Biochemist: What surface does this minibinder cover on its target, an ArpU family transcriptional regulator from Bacillus?

The target is: MNQLSFFTYVGEKEIRPFVIEELKKYKVLRVRFQNQQERMEIGADILFPELRKIDAHELKYRQLHRAFEHALDREEQQILEMKYMSATELNDDYIYTVLGMKRGKFYRKRKSGILNFATALEMI

The starting binder is: DSESESESSEERLIRLVELSWQLQRKLIIVRALKRKHPADAAKFEKMEKKILREMRRVKRLAANQ

The predicted pose of the binder on its target:
């Protein structure tokens, strides 16, 4: 089955909930690895060398981070971060106003960001 | 490439784990689509079977590391 046939059944509306779930995972894992990075700077990994074995959470973070950082442009990143990864729920008009973006461009970029992130994760 | 030969088995395992997660995401989506589109269930069942075959292949390759 080619990607075009699968995409016909999985438009942005259908894939959006799954992408939002991955973005929420990325938000949490990012905090976890920021805390882990601070512990490594203190030298904790030197005292416990076995912590350098493959960590599934670190690996998942790296996969999501590559997709977020390299498959999305800056505007897509800002939109998805503010809409789906912020500590408080922000409404759409606040987001595009703060970003200096017209409403139409905001929704176009949100849609393309969701599709690009899903494509990078091989969800579609 | 050949410059990763000293870490090649670990790098291969990492790639296989990431592929496994990609397949798991597709599987979850296909199963949800099968529920949502019962008229197309046979098509989604074929996709599901293909994904499961690939997941078994990845598991076998990882076990040989």
């Amino acid at each position: 089955m080619n990607q075009l046939s699968f995409f016909t059944y999985v438009g942005e509306k259908e894939i959006r909930p799954f992408v939002i779930e991955e973005l929420k995972k990325y938000k949490v894992l990012r905090v976890r690895f920021q805390n882990q990075q601070e512990r490594m700077e203190i030298g904790a990994d030197i005292l416990f060398p076995e912590l350098r074995k493959i960590d599934a959470h670190e690996l998942k973070y790296r996969q999501l981070h590559r997709a977020f950082e390299h498959a999305l442009d800056r505007e897509e990143q800002q939109i998805l971060e503010m809409k789906y990864m912020s500590a408080t729920e922000l409404n759409d008009d606040y987001i595009y106003t703060v970003l200096g973006m017209k409403r139409g461009k905001f929704y176009r970029k949100r849609k393309s960001g969701i599709l690009n992130f899903a494509t990078a994760l091989e969800m579609i | 490439d050949s410059e990763s030969e000293s870490e090649s088995s670990e790098e291969r395992l990492i790639r296989l784990v990431e592929l496994s997660w990609q397949l798991q995401r597709k599987l979850i989506i296909v199963r949800a689509l099968k529920r949502k589109h019962p008229a197309d269930a046979a098509k989604f069942e074929k996709m599901e079977k293909k994904i499961l075959r690939e997941m078994r292949r990845v598991k076998r390759l990882a076990a040989n590391q």

Structural biologist: A largely helical one. The binder's first helix runs from target Ile54 and Leu59, past Gln63 and Glu22, to Phe18 and Glu14. Its loop and second helix lie near target Met1, Phe6 and Tyr9. All structures and verdicts on binding here are computed, not measured.

Biochemist: My colleague expects the E10G, R25N variant to bind more poorly than the starting binder. Do you agree?

Structural biologist: Yes, predicted binding is weaker. Binder Glu10 originally rests against target Ile54, while binder Arg25 forms a salt bridge with target Glu22, hydrogen-bonds to Gln63 and touches Leu121 and Met123. The variant cannot be placed reliably. Asparagine is probably too short to replace arginine, though glycine may also destabilize the helix.

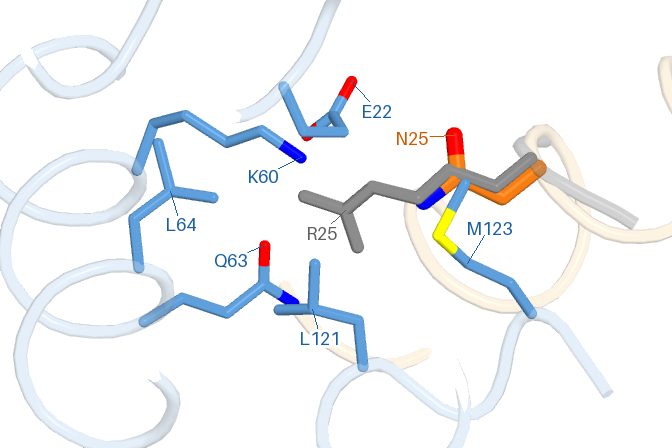
R25N, with the old side chain gray, the new one orange, and target residues including Glu22, Gln63, Leu121 and Met123 blue. Dashes in these pictures mark polar contacts in a single prediction; a bond that most other predictions lack is treated as absent in the text.

Biochemist: Does D40K weaken or strengthen binding?

Structural biologist: Neither; predicted binding is steady, so we keep the starting binder. This loop position touches target Tyr9 with either charge. New contacts from binder Ile14 to target Ile54 and binder His37 to target Glu14 bring no evident benefit.

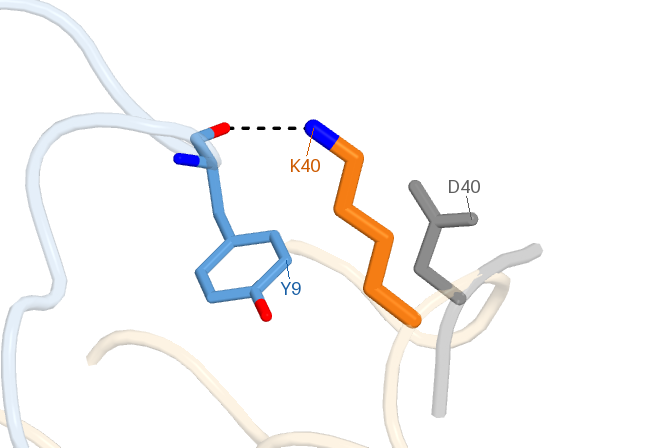
D40K beside target Tyr9.

Biochemist: Does combining W21N, Q22L and M47L sacrifice binding strength?

Structural biologist: No, predicted strength improves, and this becomes the working design. Binder Leu22 keeps glutamine's contact with target Glu122 and adds Gln63 and Leu121, plausibly burying more nonpolar surface. Binder Asn21 gives up tryptophan's packing against target Ala56, Leu59 and Lys60, while binder Leu47 keeps target Phe6 but loses Met1. Binder Arg25 also no longer sits near the like charge of target Lys60. No single mutation can take the credit.

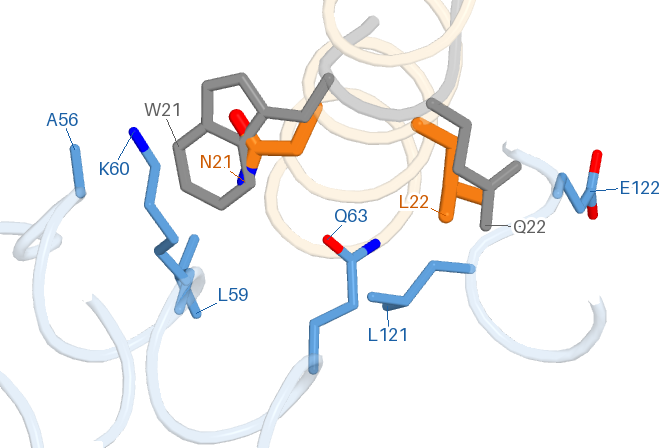
Q22L and W21N with target Ala56, Leu59, Lys60, Gln63, Leu121 and Glu122.

Biochemist: Is my colleague right to expect poorer binding from N21H, V30S and H37F?

Structural biologist: Yes, predicted binding is far poorer, with no dependable model of the complex. In the working design, binder Val30 sits against target Phe6, while the other two positions only graze the target. Putting polar serine against that ring may be costly, but the effects are inseparable.

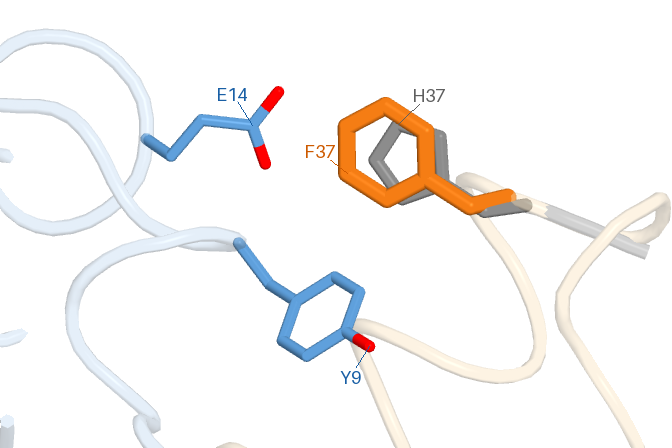
H37F, overlaid on the earlier design's pose, with target Tyr9 and Glu14.

Biochemist: Does E10D strengthen binding or weaken it?

Structural biologist: Neither, by prediction, so binder Glu10 stays. Both acids only brush target Ile54, so shortening the side chain presumably costs little.

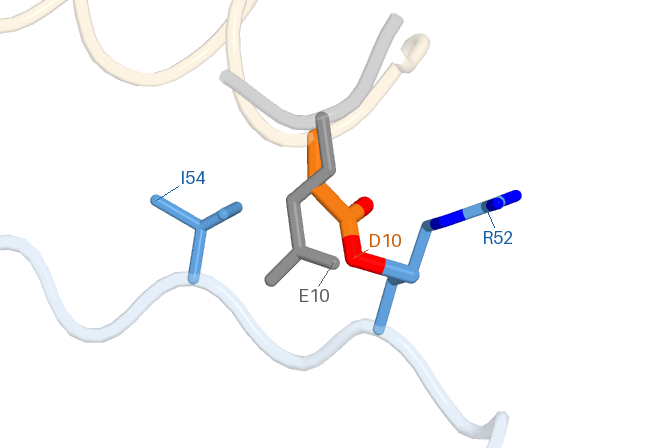
E10D near target Arg52 and Ile54.

Biochemist: Does R25S sacrifice binding strength?

Structural biologist: Yes, the predicted loss is large, and the binder has no reliable placement. Serine lacks the charge to pair with target Glu22 and probably the reach for Gln63, Leu121 and Met123. As a lone mutation, this points to binder Arg25 as an anchor.

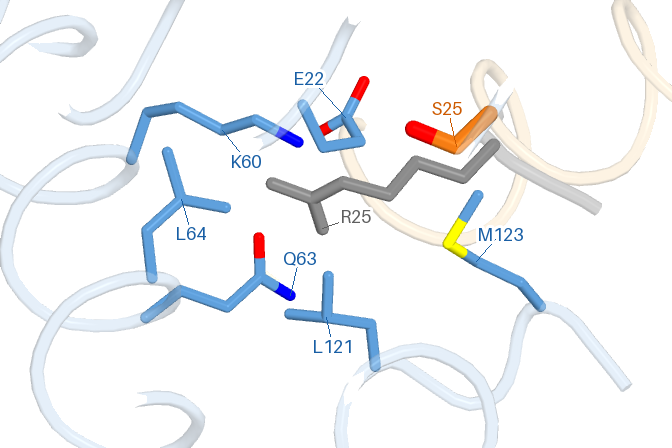
R25S among target Glu22, Gln63, Leu121 and Met123.

Biochemist: My colleague suspects I29V binds more poorly than the working design. What is your view?

Structural biologist: It is predicted to bind more strongly, and we carry it forward. Valine keeps isoleucine's contacts with target Ile15, Phe18 and Met123 but loses Phe6, which binder Phe44 now touches. One less carbon may let it settle better into this hydrophobic patch.

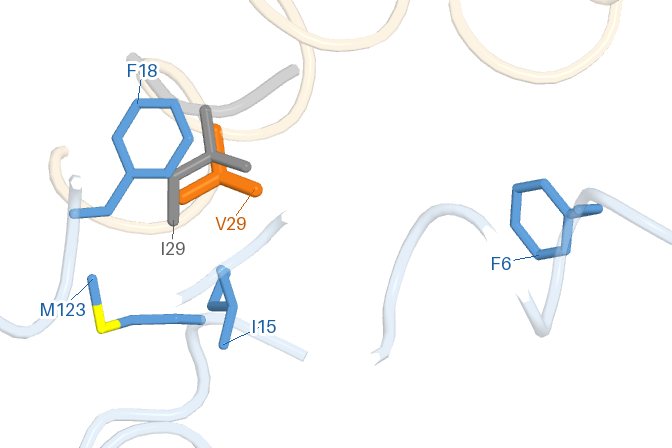
I29V with target Phe6, Ile15, Phe18 and Met123.

Biochemist: Do L22T, L33N and D40I together weaken or strengthen binding?

Structural biologist: They weaken predicted binding greatly. Binder Thr22 hydrogen-bonds to target Gln63 and still touches Glu122, but loses Leu121. Binder Asn33 lies against nonpolar target Val10, which leucine only grazes, and binder Ile40 loses a faint contact with target Tyr9. Replacing two leucines with polar residues beside hydrophobic surface is a plausible cause.

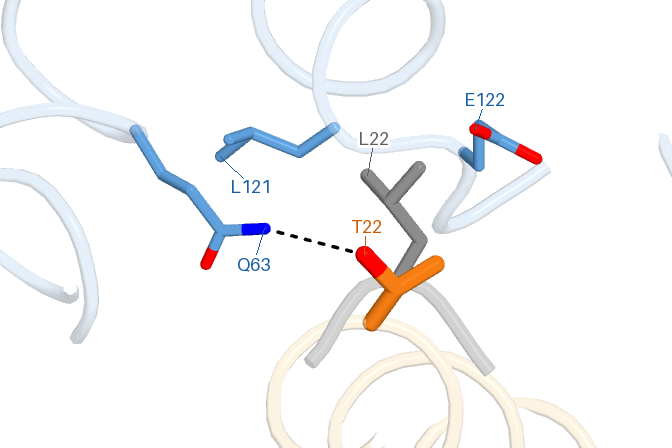
L22T beside target Gln63, Leu121 and Glu122.

Biochemist: Is strength sacrificed with E18Q, I28F and H37Y?

Structural biologist: Yes, computed strength falls. Binder Gln18 loses glutamate's salt bridge to target Arg66, though it adds hydrogen bonds to Leu59 and Gln63. Binder Phe28 still meets target Phe18, binder Tyr37 trades target Tyr9 for a hydrogen bond to Glu14, and binder Phe44 leaves target Phe6. These mixed changes do not clearly explain the decline.

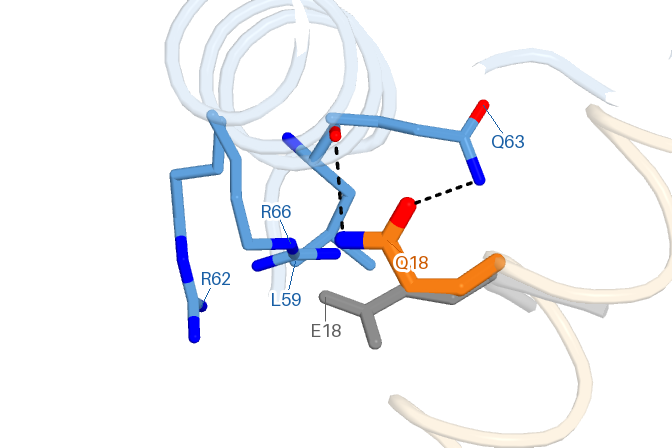
E18Q with target Leu59, Arg62, Gln63 and Arg66.

Biochemist: Would I28W, H37W and K43W impair binding, as my colleague thinks?

Structural biologist: Yes, severely in the prediction, which yields no trustworthy pose. Beforehand, binder Ile28 touches target Phe18, binder His37 touches target Tyr9, and binder Lys43 has no stable partner. The tryptophans may be too bulky, though none is individually implicated.

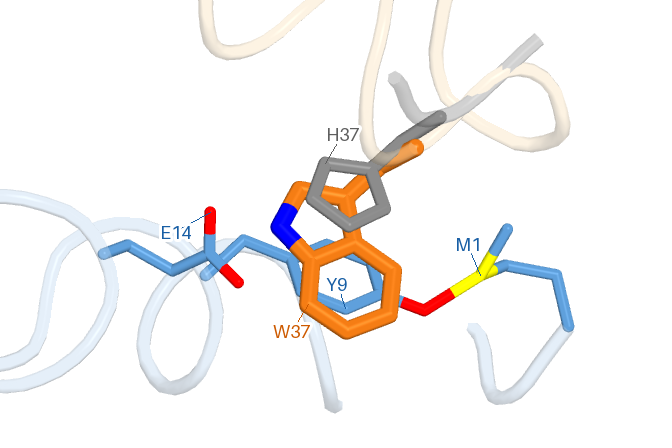
H37W, overlaid on the earlier design's pose, with target Met1, Tyr9 and Glu14.

Biochemist: Do I28K and A32H weaken or strengthen binding?

Structural biologist: They strengthen predicted binding, and both join the working design. Each position keeps its contact with target Phe18. Binder Lys28 adds a salt bridge to target Glu21, despite nearby target Lys25, and binder His32 hydrogen-bonds to target Glu14. The pair seems to suit an aromatic ring flanked by acids.

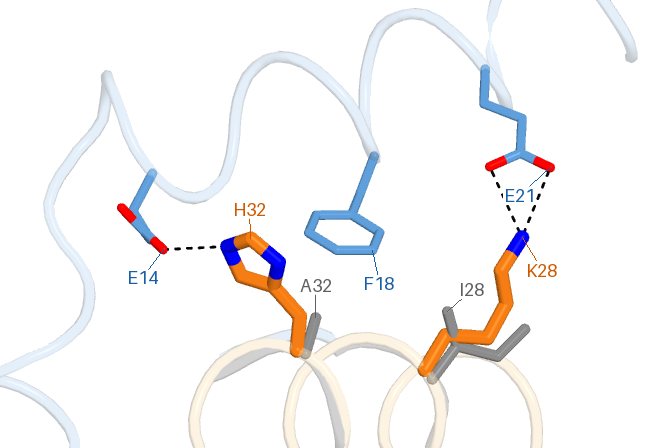
I28K and A32H with target Glu14, Phe18 and Glu21.

Biochemist: Does K50E cost binding strength?

Structural biologist: No, predicted strength is preserved, and the working design stands. Binder Lys50 scarcely reaches target Met1 and glutamate makes no lasting contact, suggesting a peripheral position.

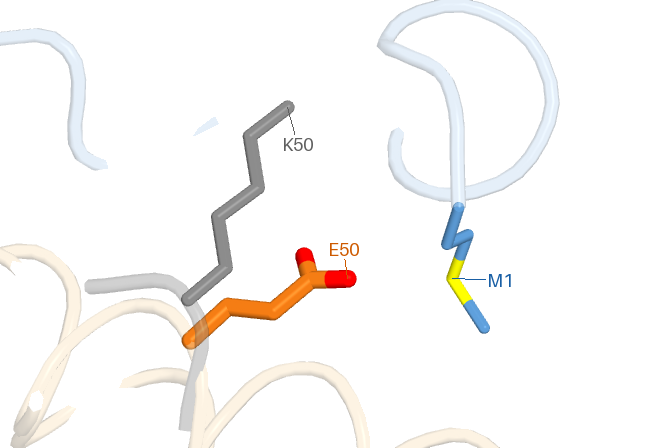
K50E near target Met1.

Biochemist: My colleague expects poorer binding with S8R, E10R and E18Y. Is that so?

Structural biologist: No, modelled binding is stronger, and all three are kept. Binder Arg10 retains target Ile54 and adds a hydrogen bond to the backbone of Arg52. Binder Tyr18 exchanges the salt bridge with target Arg66 for packing against Leu59 and Gln63, keeping its backbone hydrogen bond to the latter. Binder position 8 makes no consistent contact either way, so the other two seem likelier contributors.

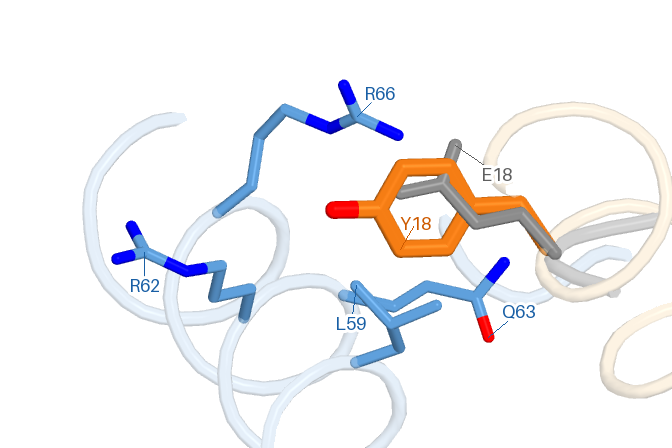
E18Y with target Leu59, Arg62, Gln63 and Arg66.

Biochemist: Which way do D1S, Y18E and L47Q move binding?

Structural biologist: They are predicted to weaken it. Binder Glu18 regains target Arg66 but loses tyrosine's packing, and binder Gln47 only skims target Phe6, where leucine sits snugly. Binder position 1 stays unengaged. Lost packing at either site could be responsible.

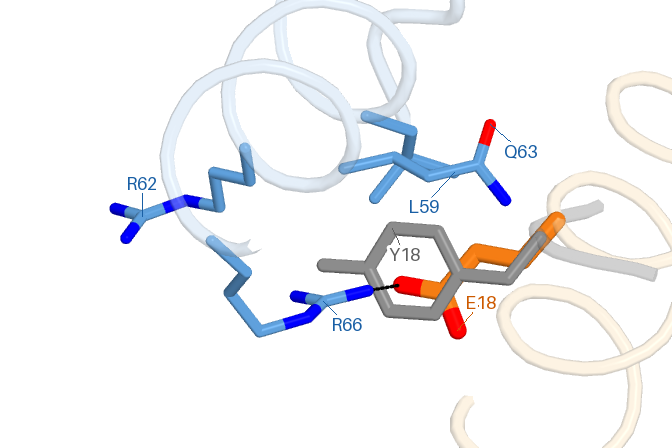
Y18E with target Leu59, Arg62, Gln63 and Arg66.

Biochemist: Do K43M and L61Q sacrifice strength?

Structural biologist: No, computed strength holds, and neither is adopted. Binder Met43 keeps lysine's contact with target Met1 and adds Tyr9, without apparent gain. Binder position 61 has no steady partner before or after.

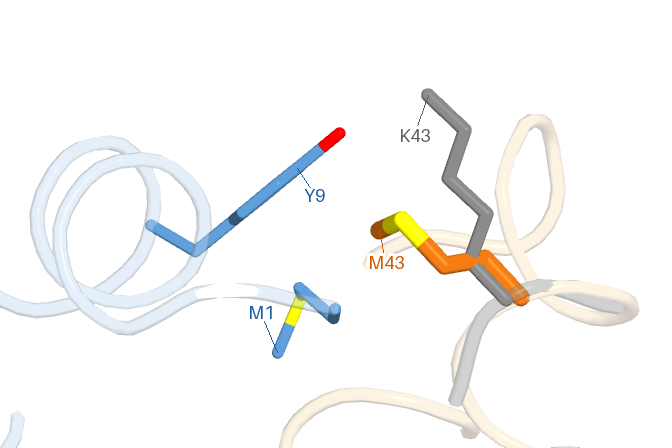
K43M beside target Met1 and Tyr9.

Biochemist: Would the N21Y, F44E variant bind more poorly, as my colleague believes?

Structural biologist: No, predicted binding is comparable, so the working design is unchanged. Unlike asparagine, binder Tyr21 nestles against target Leu59 and Lys60 and hydrogen-bonds to the Ala56 backbone. Binder Glu44 swaps phenylalanine's contacts with target Met1 and Tyr9 for hydrogen bonds to Phe7 and Thr8. Binder Leu19 and Lys26 gain contacts, but the loop releases target Tyr9. Gains and losses may cancel.

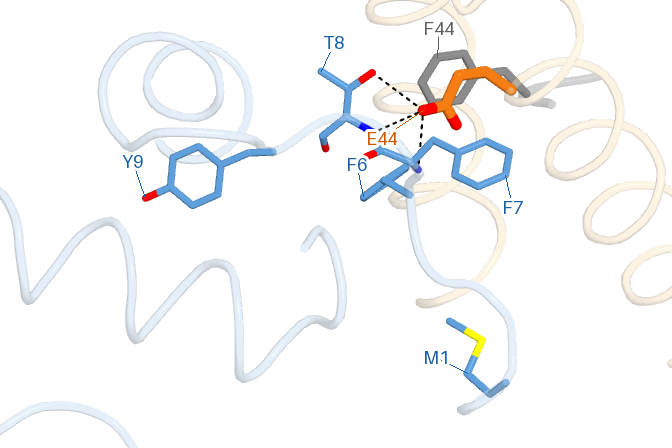
F44E with target Met1, Phe6, Phe7, Thr8 and Tyr9.

Biochemist: Which design comes out best overall?

Structural biologist: The one carrying S8R, E10R, E18Y, W21N, Q22L, I28K, I29V, A32H and M47L. It is predicted to bind far better than the start, with a confidently modelled interface.

Its sequence is: DSESESERSRERLIRLVYLSNLLQRKLKVVRHLKRKHPADAAKFEKLEKKILREMRRVKRLAANQ

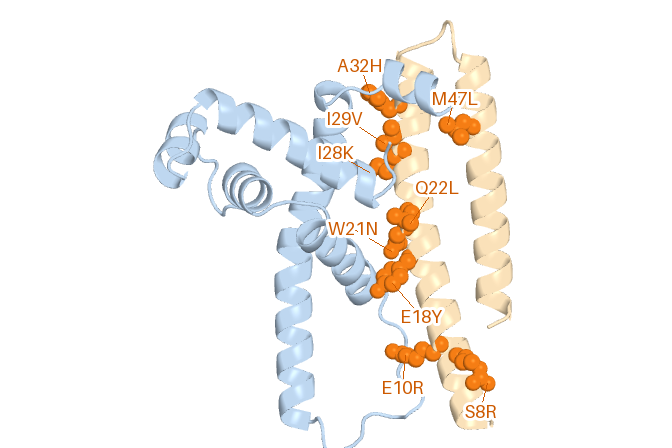
The whole final complex, with the target pale blue, the binder pale orange, and side chains that differ from the start as orange spheres.

Biochemist: What does this target want from a binder?

Structural biologist: The predictions favor an interface carried mainly by the first helix. The clearest evidence supports binder Arg25 against target Glu22 and Gln63, and a compact valine at 29 against target Ile15, Phe18 and Met123.

Combined mutations give more tentative support to binder leucines at 22 and 47, facing target Leu121 and Phe6, tyrosine at 18 over target Leu59, and arginine at 10 reaching the target backbone. Binder Lys28 and His32 appear to suit target Phe18 and its neighboring acids.

The predictions argue against shortening binder Arg25 and, less certainly, against polar replacements at binder positions 22, 30, 33 and 47 or large aromatics at 28 and 37. Reversing the charge at 40 or 50 makes little predicted difference.